# Side-chain replacements in a minibinder against elongation factor 1 epsilon-1

The binder covers a surface of mammalian eukaryotic translation elongation factor 1 epsilon-1 made of a tyrosine-bearing loop, a neighbouring helix with the turn that follows it, and the C-terminal tail. The 81-residue minibinder meets this surface mainly through its second and third helices. All structures and binding effects described here are computed, and none is measured.

Target sequence: MAAAAELSLLEKSLGLSKGNKYSAQGERQIPVLQTNNGPSLTGLTTIAAHLVKQANKEYLLGSTAEEKAIVQQWLEYRVTQVDGHSSKNDIHTLLKDLNSYLEDKVYLTGYNFTLADILLYYGLHRFIVDLTVQEKEKYLNVSRWFCHIQHYPGIRQHLSSVVFIKNRLYTNSH

Starting binder sequence: MRRIPRRYRRRVRRIYREVVREFGLSRFTRAEVRAIRYNFYRVAEYFVRRVEEGEDEEEAERELYEFLENLLAHVLERRRA

In silico complex, binder last:
């Protein structure tokens, strides 16, 4: 997904009523946001954090110092590890590691939904949509997390819904 | 909290209690309950705002029910030792 399109999705998920105009810089098409008569903001994570503040939803950046650090770590992970992927082999290593990380967590910070969950969901969507049923089951913790985020109100919007077999995801709701 | 208008607070609380009762509150730790409640009310604020902007109230309530059911199911799967 193009960075400008993703930032437009994020604006809607945050409840921002007026859309910003984004340009792209360089070969990698790094997004740029022109502020009102001020300096421009460059980069997906910088612009996203700005939008969160603009929406008065700073809690999405983390509530404690520890949560803020975890959010920043995952925002950097999204840009450096997820956005750089072009190979299927590389993504499966990433999914394996993410699956282990999520074993005991509801959201990336643990218990709180944050901007990290939103941006990682958007960054992984193109990979998760192509997983086979067997691969979704292999990365069961990732699948549960992704399924939850895609049904988190206001997040998926027009993105395609990825199909999961719910009785494989949830075995304790009996 | 002032984020949910008074006219909706009773309905939002009812949804929370009904779904939590169906799952059984004793299945969750205190930290999990705190997190579930926090995340539920953040989502409830979103749905109430949509209703105030003209969305169908019954559909928003159903979506809020479904969200909480999915969240509780998700939390239960996370505690596997």
């Amino acid at each position: 997904m193009a960075a400008a399109a993703e930032l437009s999705l994020l604006e809607k998920s945050l409840g921002l009523s007026k859309g910003n105009k984004y340009s792209a810089q360089g070969e990698r098409q790094i997004p740029v946001l022109q502020t009102n008569n001020g300096p421009s903001l460059t980069g997906l994570t910088t612009i996203a954090a700005h939008l969160v503040k603009q929406a008065n939803k700073e809690y999405l950046l983390g509530s404690t110092a520890e949560e803020k650090a975890i959010v920043q770590q995952w925002l950097e992970y999204r840009v450096t590890q997820v956005d750089g992927h072009s190979s299927k082999n590389d993504i499966h290593t990433l999914l394996k590691d993410l699956n282990s990380y999520l074993e005991d967590k509801v959201y990336l910070t643990g218990y709180n939904f944050t901007l990290a969950d939103i941006l990682l969901y958007y960054g992984l969507h193109r990979f998760i949509v192509d997983l086979t049923v067997q691969e979704k089951e292999k990365y069961l913790n990732v699948s549960r997390w992704f399924c939850h985020i895609q049904h988190y109100p206001g997040i998926r919007q027009h993105l395609s819904s990825v199909v999961f077999i719910k009785n494989r995801l949830y075995t304790n709701s009996h | 909290m002032r984020r949910i208008p008074r006219r909706y607070r009773r309905r939002v609380r009812r949804i929370y209690r009904e779904v939590v009762r169906e799952f059984g509150l004793s299945r969750f730790t205190r930290a999990e309950v705190r997190a579930i409640r926090y995340n539920f009310y953040r989502v409830a604020e979103y749905f109430v705002r949509r209703v105030e902007e003209g969305e169908d109230e019954e559909e928003a309530e159903r979506e809020l029910y479904e969200f909480l059911e999915n969240l509780l199911a998700h939390v239960l799967e996370r505690r596997r030792a």

Each trial is compared with the reference, the best design up to that point and initially the starting binder. Replacements are always in the binder, and contact partners belong to the target.

## The P153 turn and the edges of the site

For the Y46R and L71F variant of trial 1, the interface is predicted to bind far worse. On helix 2, Y46 lies against target P153 and G154. Arginine instead hydrogen-bonds to the S13 and P153 backbones but brings positive charge near K57, which may be repulsive. On helix 3, F71 extends leucine's contact with target H148 to V106 and Y107, with no evident benefit.

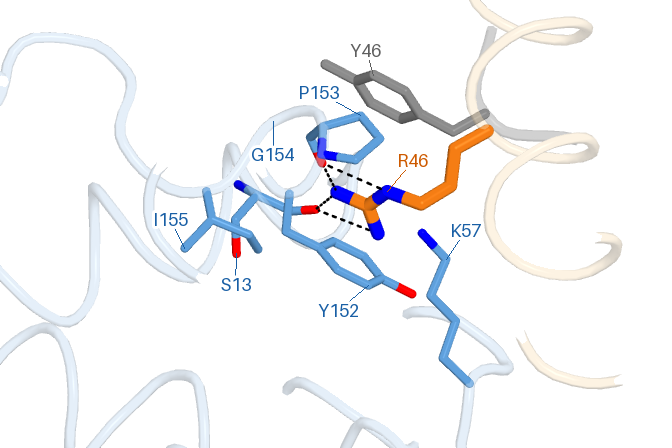
Y46R near S13, K57, P153 and G154, with the old side chain gray, the new one orange and target residues blue. Dashes in these pictures mark polar contacts in a single prediction; only those that persist from model to model count as bonds in the text.

Following Y46H and R78K in trial 2, the target is expected to be bound less well than by the reference. The smaller histidine ring keeps target P153 but loses G154. Late in helix 3, K78 rests on target D104 and K105 as arginine does and adds hydrogen bonds to N141 and the L102 backbone, but its charge sits close to R144.

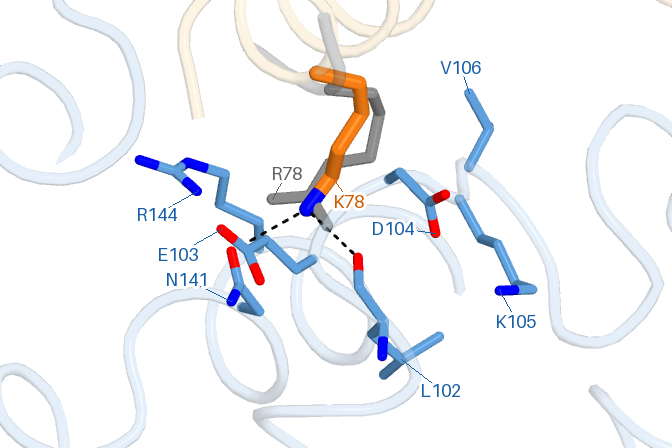
R78K beside target L102, D104, K105, N141 and R144.

With Y38R and E77Q in trial 3, the binder is modelled to grip the target worse. On helix 2, R38 trades tyrosine's packing against target N112 for a hydrogen bond. On helix 3, E77 forms a salt bridge with target R144 and hydrogen-bonds to T171 and N172 in the tail. Neutral glutamine loses the salt bridge and keeps only the bond to the T171 backbone.

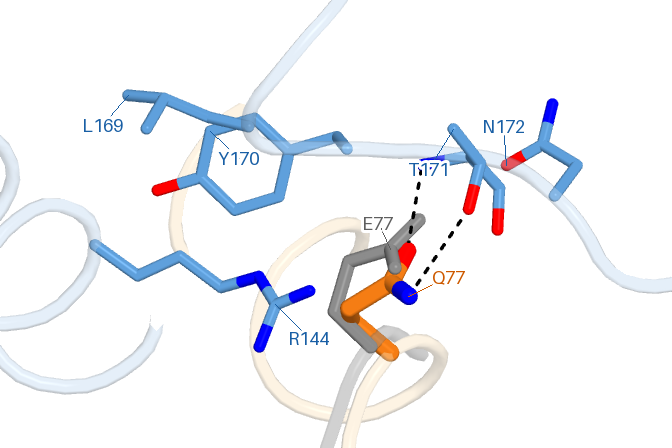
E77Q with target R144, Y170, T171 and N172.

For A35N with R78A in trial 4, computed binding is weaker. N35 on helix 2 still touches target Y111, and A78 still touches D104 and K105, so the contacts offer no clear explanation.

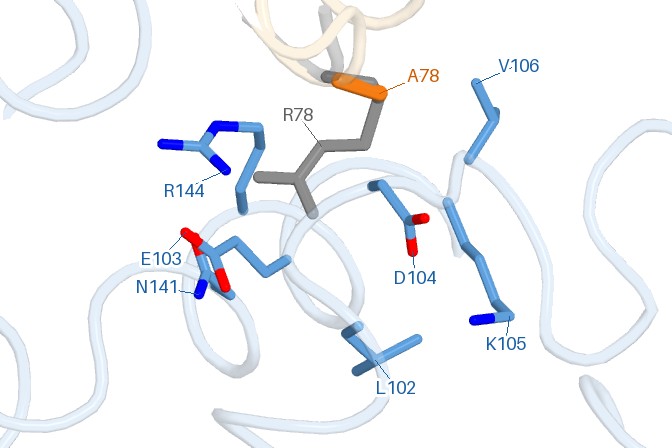
R78A beside target D104 and K105.

## The Y111 loop and the H148 helix

Following A35Y and Y46T in trial 5, predicted binding falls far below that of the reference. The variant cannot be placed reliably on the target, so its contacts are unknown. Tyrosine may be too bulky where alanine meets target Y111, and threonine may be too short to cover P153 and G154.

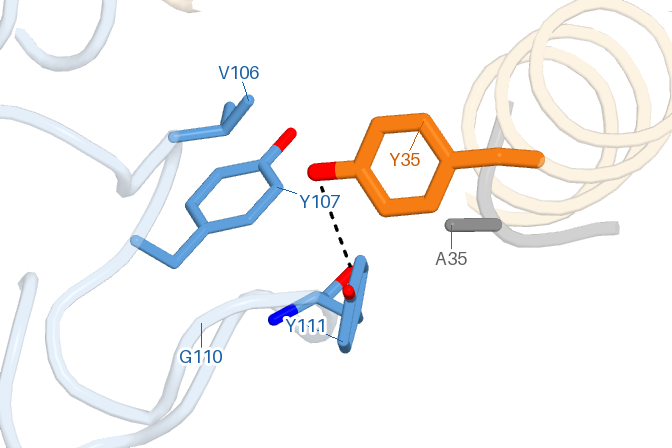
A35Y near target Y107, G110 and Y111.

With F47N and F67L in trial 6, the modelled grip is far worse. Again the binder's position is uncertain. In the reference, F47 on helix 2 touches target P153, while F67 on helix 3 spans H148, Y152 and P153. Removing both rings plausibly strips a hydrophobic patch, and it could also disturb the binder's fold.

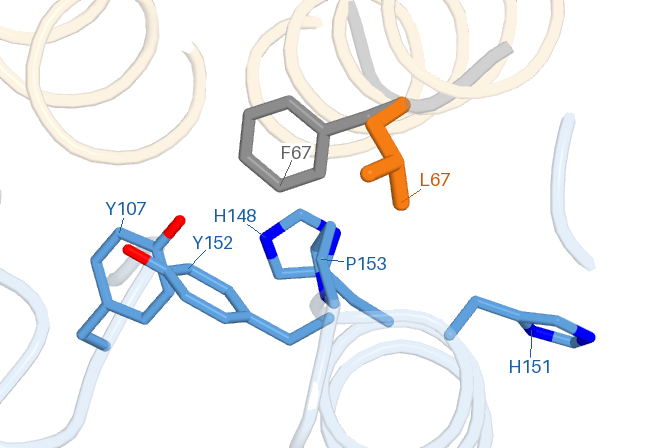
F67L near target H148, Y152 and P153, with the variant laid onto the earlier design's pose.

For Y38E with H74T in trial 7, the interface is predicted to bind worse. E38 only grazes target N112. On helix 3, H74 lies among target V106, R144 and H148, whereas the shorter threonine reaches only R144, and binder E77 loses its salt bridge. The ring probably helps fill the space between the target's loop and helix.

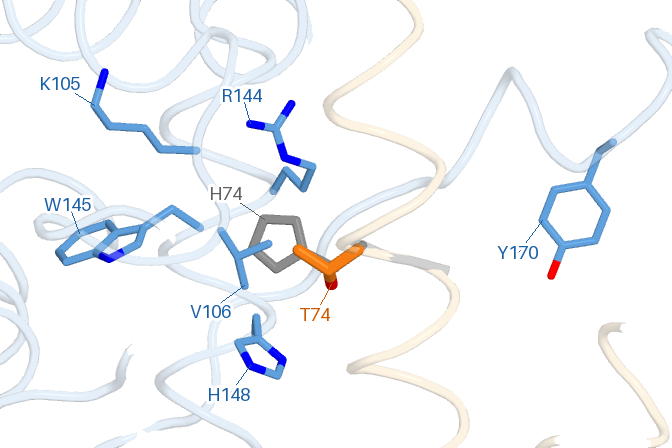
H74T among target V106, R144 and H148.

Following E32Y and L71H in trial 8, the target is expected to be bound far less well. The binder shifts, and position 32 on helix 2 leaves target Y111 for the D104–V106 stretch and R144. H71 hydrogen-bonds to H148, but binder Y46 loses G154 and R27 loses the N172 backbone. The new bonds apparently do not compensate for the displacement.

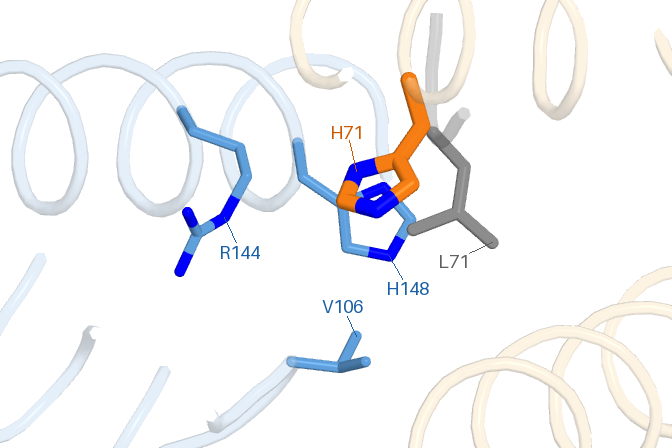
L71H with target R144 and H148, with the old binder laid onto the new pose.

With Y38F and V43G in trial 9, the binder is modelled to grip better. Lacking the hydroxyl, F38 moves from target N112 to Y59. G43 on helix 2 gives up valine's packing on Y152 and P153, leaving only a faint touch on the proline. Binder N39 now hydrogen-bonds to target Y152, and binder N70 to H148. Removing valine may let the helices settle closer, although neither replacement is tested alone. This variant becomes the reference.

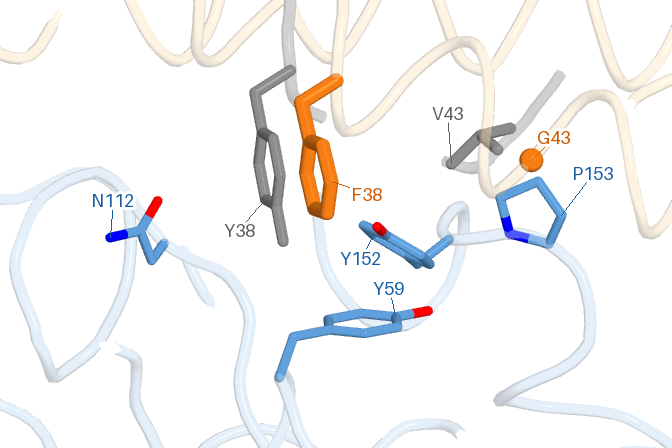
V43G and Y38F with target Y59, N112, Y152 and P153.

For R27Y with L71I in trial 10, computed binding is far weaker. In the loop before helix 2, Y27 trades arginine's hydrogen bond to the target N172 backbone for packing on H174. I71 still touches target H148, but binder N70 loses its bond to that histidine. Isoleucine's branching near the backbone may fit this spot poorly.

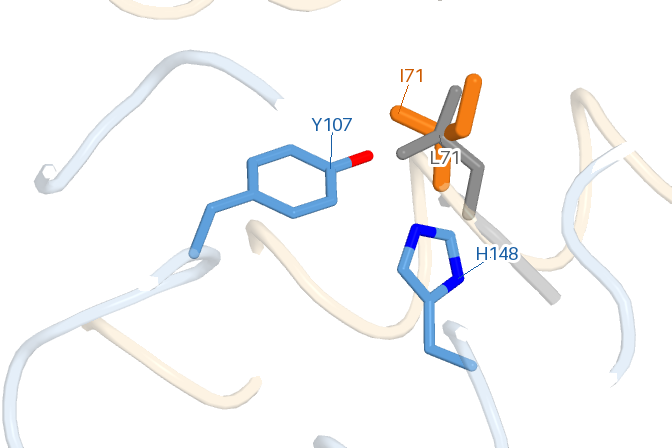
L71I beside target Y107 and H148.

## The D104 loop and the C-terminal tail

Following N70S and R78V in trial 11, the target is predicted to be bound better than by the reference. On helix 3, S70 keeps asparagine's hydrogen bond to target H148 and its packing on H151, while giving up the bond to Y170. V78 drops arginine's bonds to target N141 and the L102 and E103 backbones but still covers D104, K105 and V106. It also removes a positive charge near R144, which may help, though charge removal brings no gain in the A35N and R78A variant. Both replacements enter the reference.

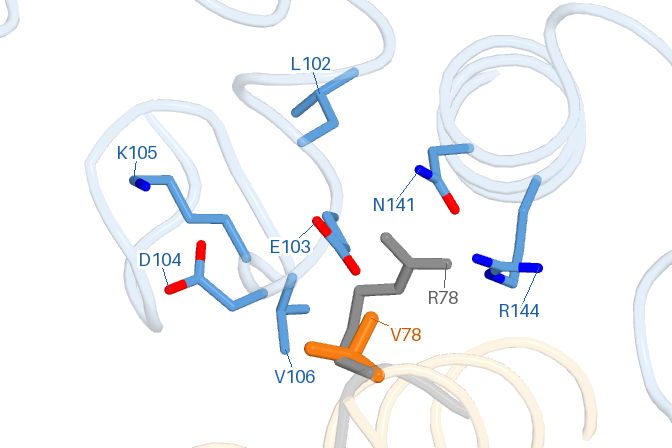
R78V against target D104, K105 and V106, near R144.

With A73D and A81R in trial 12, the modelled grip is about the same. D73 on helix 3 keeps alanine's contact with target Y170 and adds S173 and a hydrogen bond to the H174 backbone. The terminal R81 leaves target E103 and approaches the like-charged R144. These effects may cancel, or both may be minor, and the reference stands.

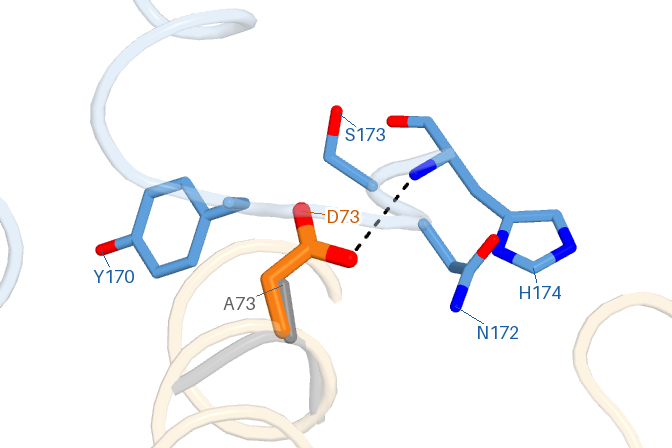
D73 of the A73D variant with target Y170, S173 and H174.

For L71Q with V75I in trial 13, the interface is predicted to bind worse. Q71 stays on target H148 and hydrogen-bonds to Y107, while I75 on helix 3 touches V106 as valine does. Binder N39 loses its packing on Y107, and H74 its bond to the V106 backbone. Every variant lacking L71 fares worse, suggesting that leucine's shape suits this site, although each carries a second replacement.

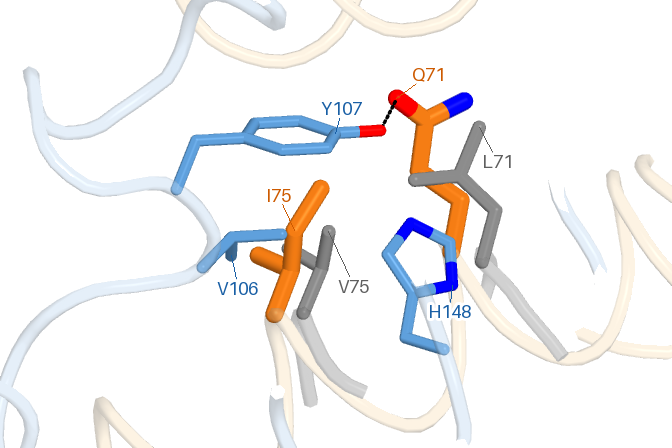
L71Q and V75I with target V106, Y107 and H148.

Following Y65R and E77F in trial 14, the target is expected to be bound about as well as by the reference. Position 65 on helix 3 makes no lasting contact in either form. F77 loses glutamate's hydrogen bonds to target T171 and N172, but packs on R144 and Y170 and bonds to R144 through its own backbone. Aromatic packing may substitute for the polar network. The reference is unchanged.

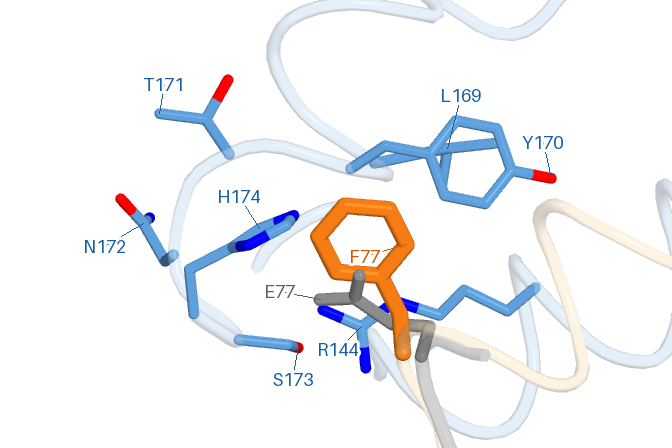
E77F between target R144 and the tail residues Y170 to N172.

With E77D and V78W in trial 15, the modelled grip is weaker. D77 still touches target R144 and Y170 but seems too short for the bonds to the tail, and it has no ring to offer instead. W78 extends valine's contacts to target Y111 and bonds to the D104 backbone, without a net gain.

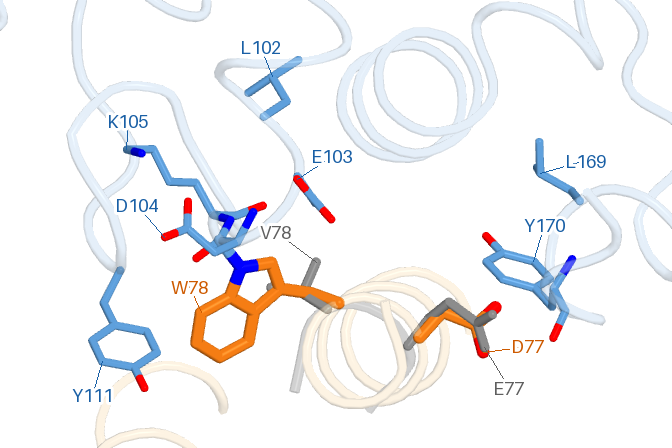
E77D and V78W with target D104, K105, Y111 and Y170.

For N39D with E77F in trial 16, computed binding is weaker. F77 again packs on target R144 and Y170. Since it is tolerated in trial 14, N39D on helix 2 is the likelier cause. Aspartate hydrogen-bonds to target Y107 and Y152 but loses asparagine's bond to the Y111 backbone, and enclosing a charge between tyrosines may be costly.

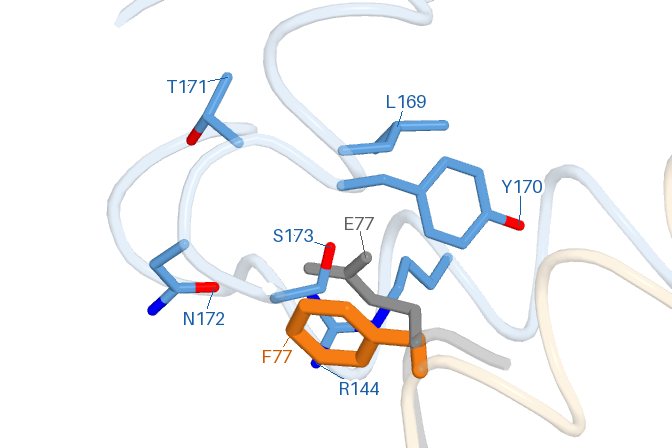
E77F with target R144, Y170 and N172.

Following R2H and R27F in trial 17, predicted binding roughly matches the reference, which is retained. Position 2, near the binder's N-terminus, has no persistent target contact before or after. F27 exchanges the bond to the target N172 backbone for packing on H174. Tolerance of this ring points to L71I as the probable liability in trial 10.

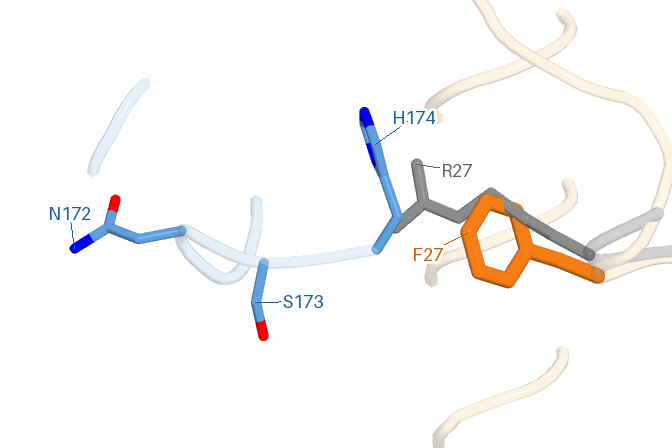
R27F near target N172, S173 and H174.

With R27K and S70A in trial 18, the binder is modelled to grip worse. K27 makes no lasting contact with the target. A70 loses serine's hydrogen bond to target H148 and its packing on H151, and only brushes Y170. Because arginine at position 27 appears dispensable, the missing hydroxyl is the more plausible cause.

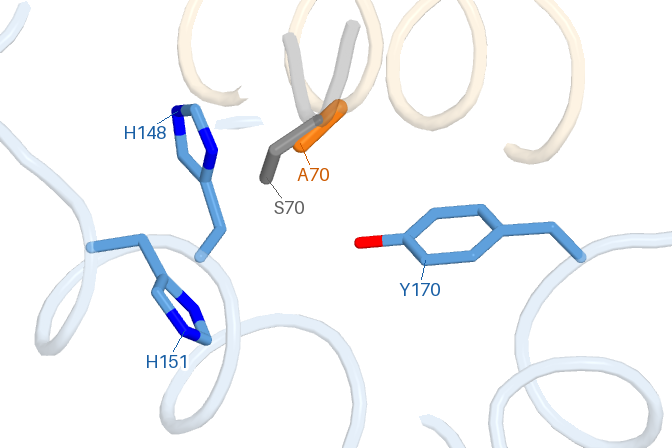
S70A near target H148, H151 and Y170.

## The interface as a whole

The best design is that of trial 11, carrying Y38F, V43G, N70S and R78V. Its interface is modelled with confidence, and it is predicted to bind far better than the starting binder.

Final binder sequence: MRRIPRRYRRRVRRIYREVVREFGLSRFTRAEVRAIRFNFYRGAEYFVRRVEEGEDEEEAERELYEFLESLLAHVLEVRRA

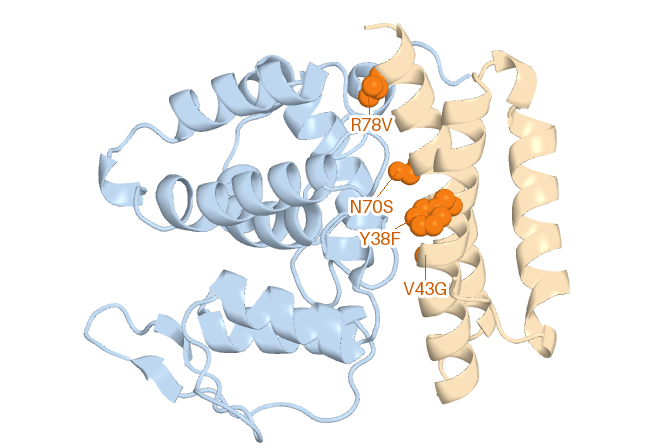
The final complex, with the target pale blue, the binder pale orange and side chains that differ from the start as orange spheres.

Because replacements come in pairs, preferences at single positions remain inferences. Around the target's H148 helix and P153 turn, the predictions favor aromatic binder residues Y46 and F67, leucine at 71, histidine at 74 and a small hydrogen-bonding residue at 70. Glycine at 43 is favored together with phenylalanine at 38. Along the target's D104–Y111 loop, they favor a small residue at binder position 35, neutral asparagine at 39 and compact valine at 78. Against target R144 and Y170, either glutamate or phenylalanine serves at binder position 77.

The predictions disfavor variants with bulky rings at binder positions 32 or 35, aspartate at 39 or 77, glutamine at 77, or substitutes for Y46 and L71. Added positive charge near target K57 or R144 shows no benefit. New hydrogen bonds often accompany weaker predicted binding, so they appear useful only when the surrounding packing is preserved.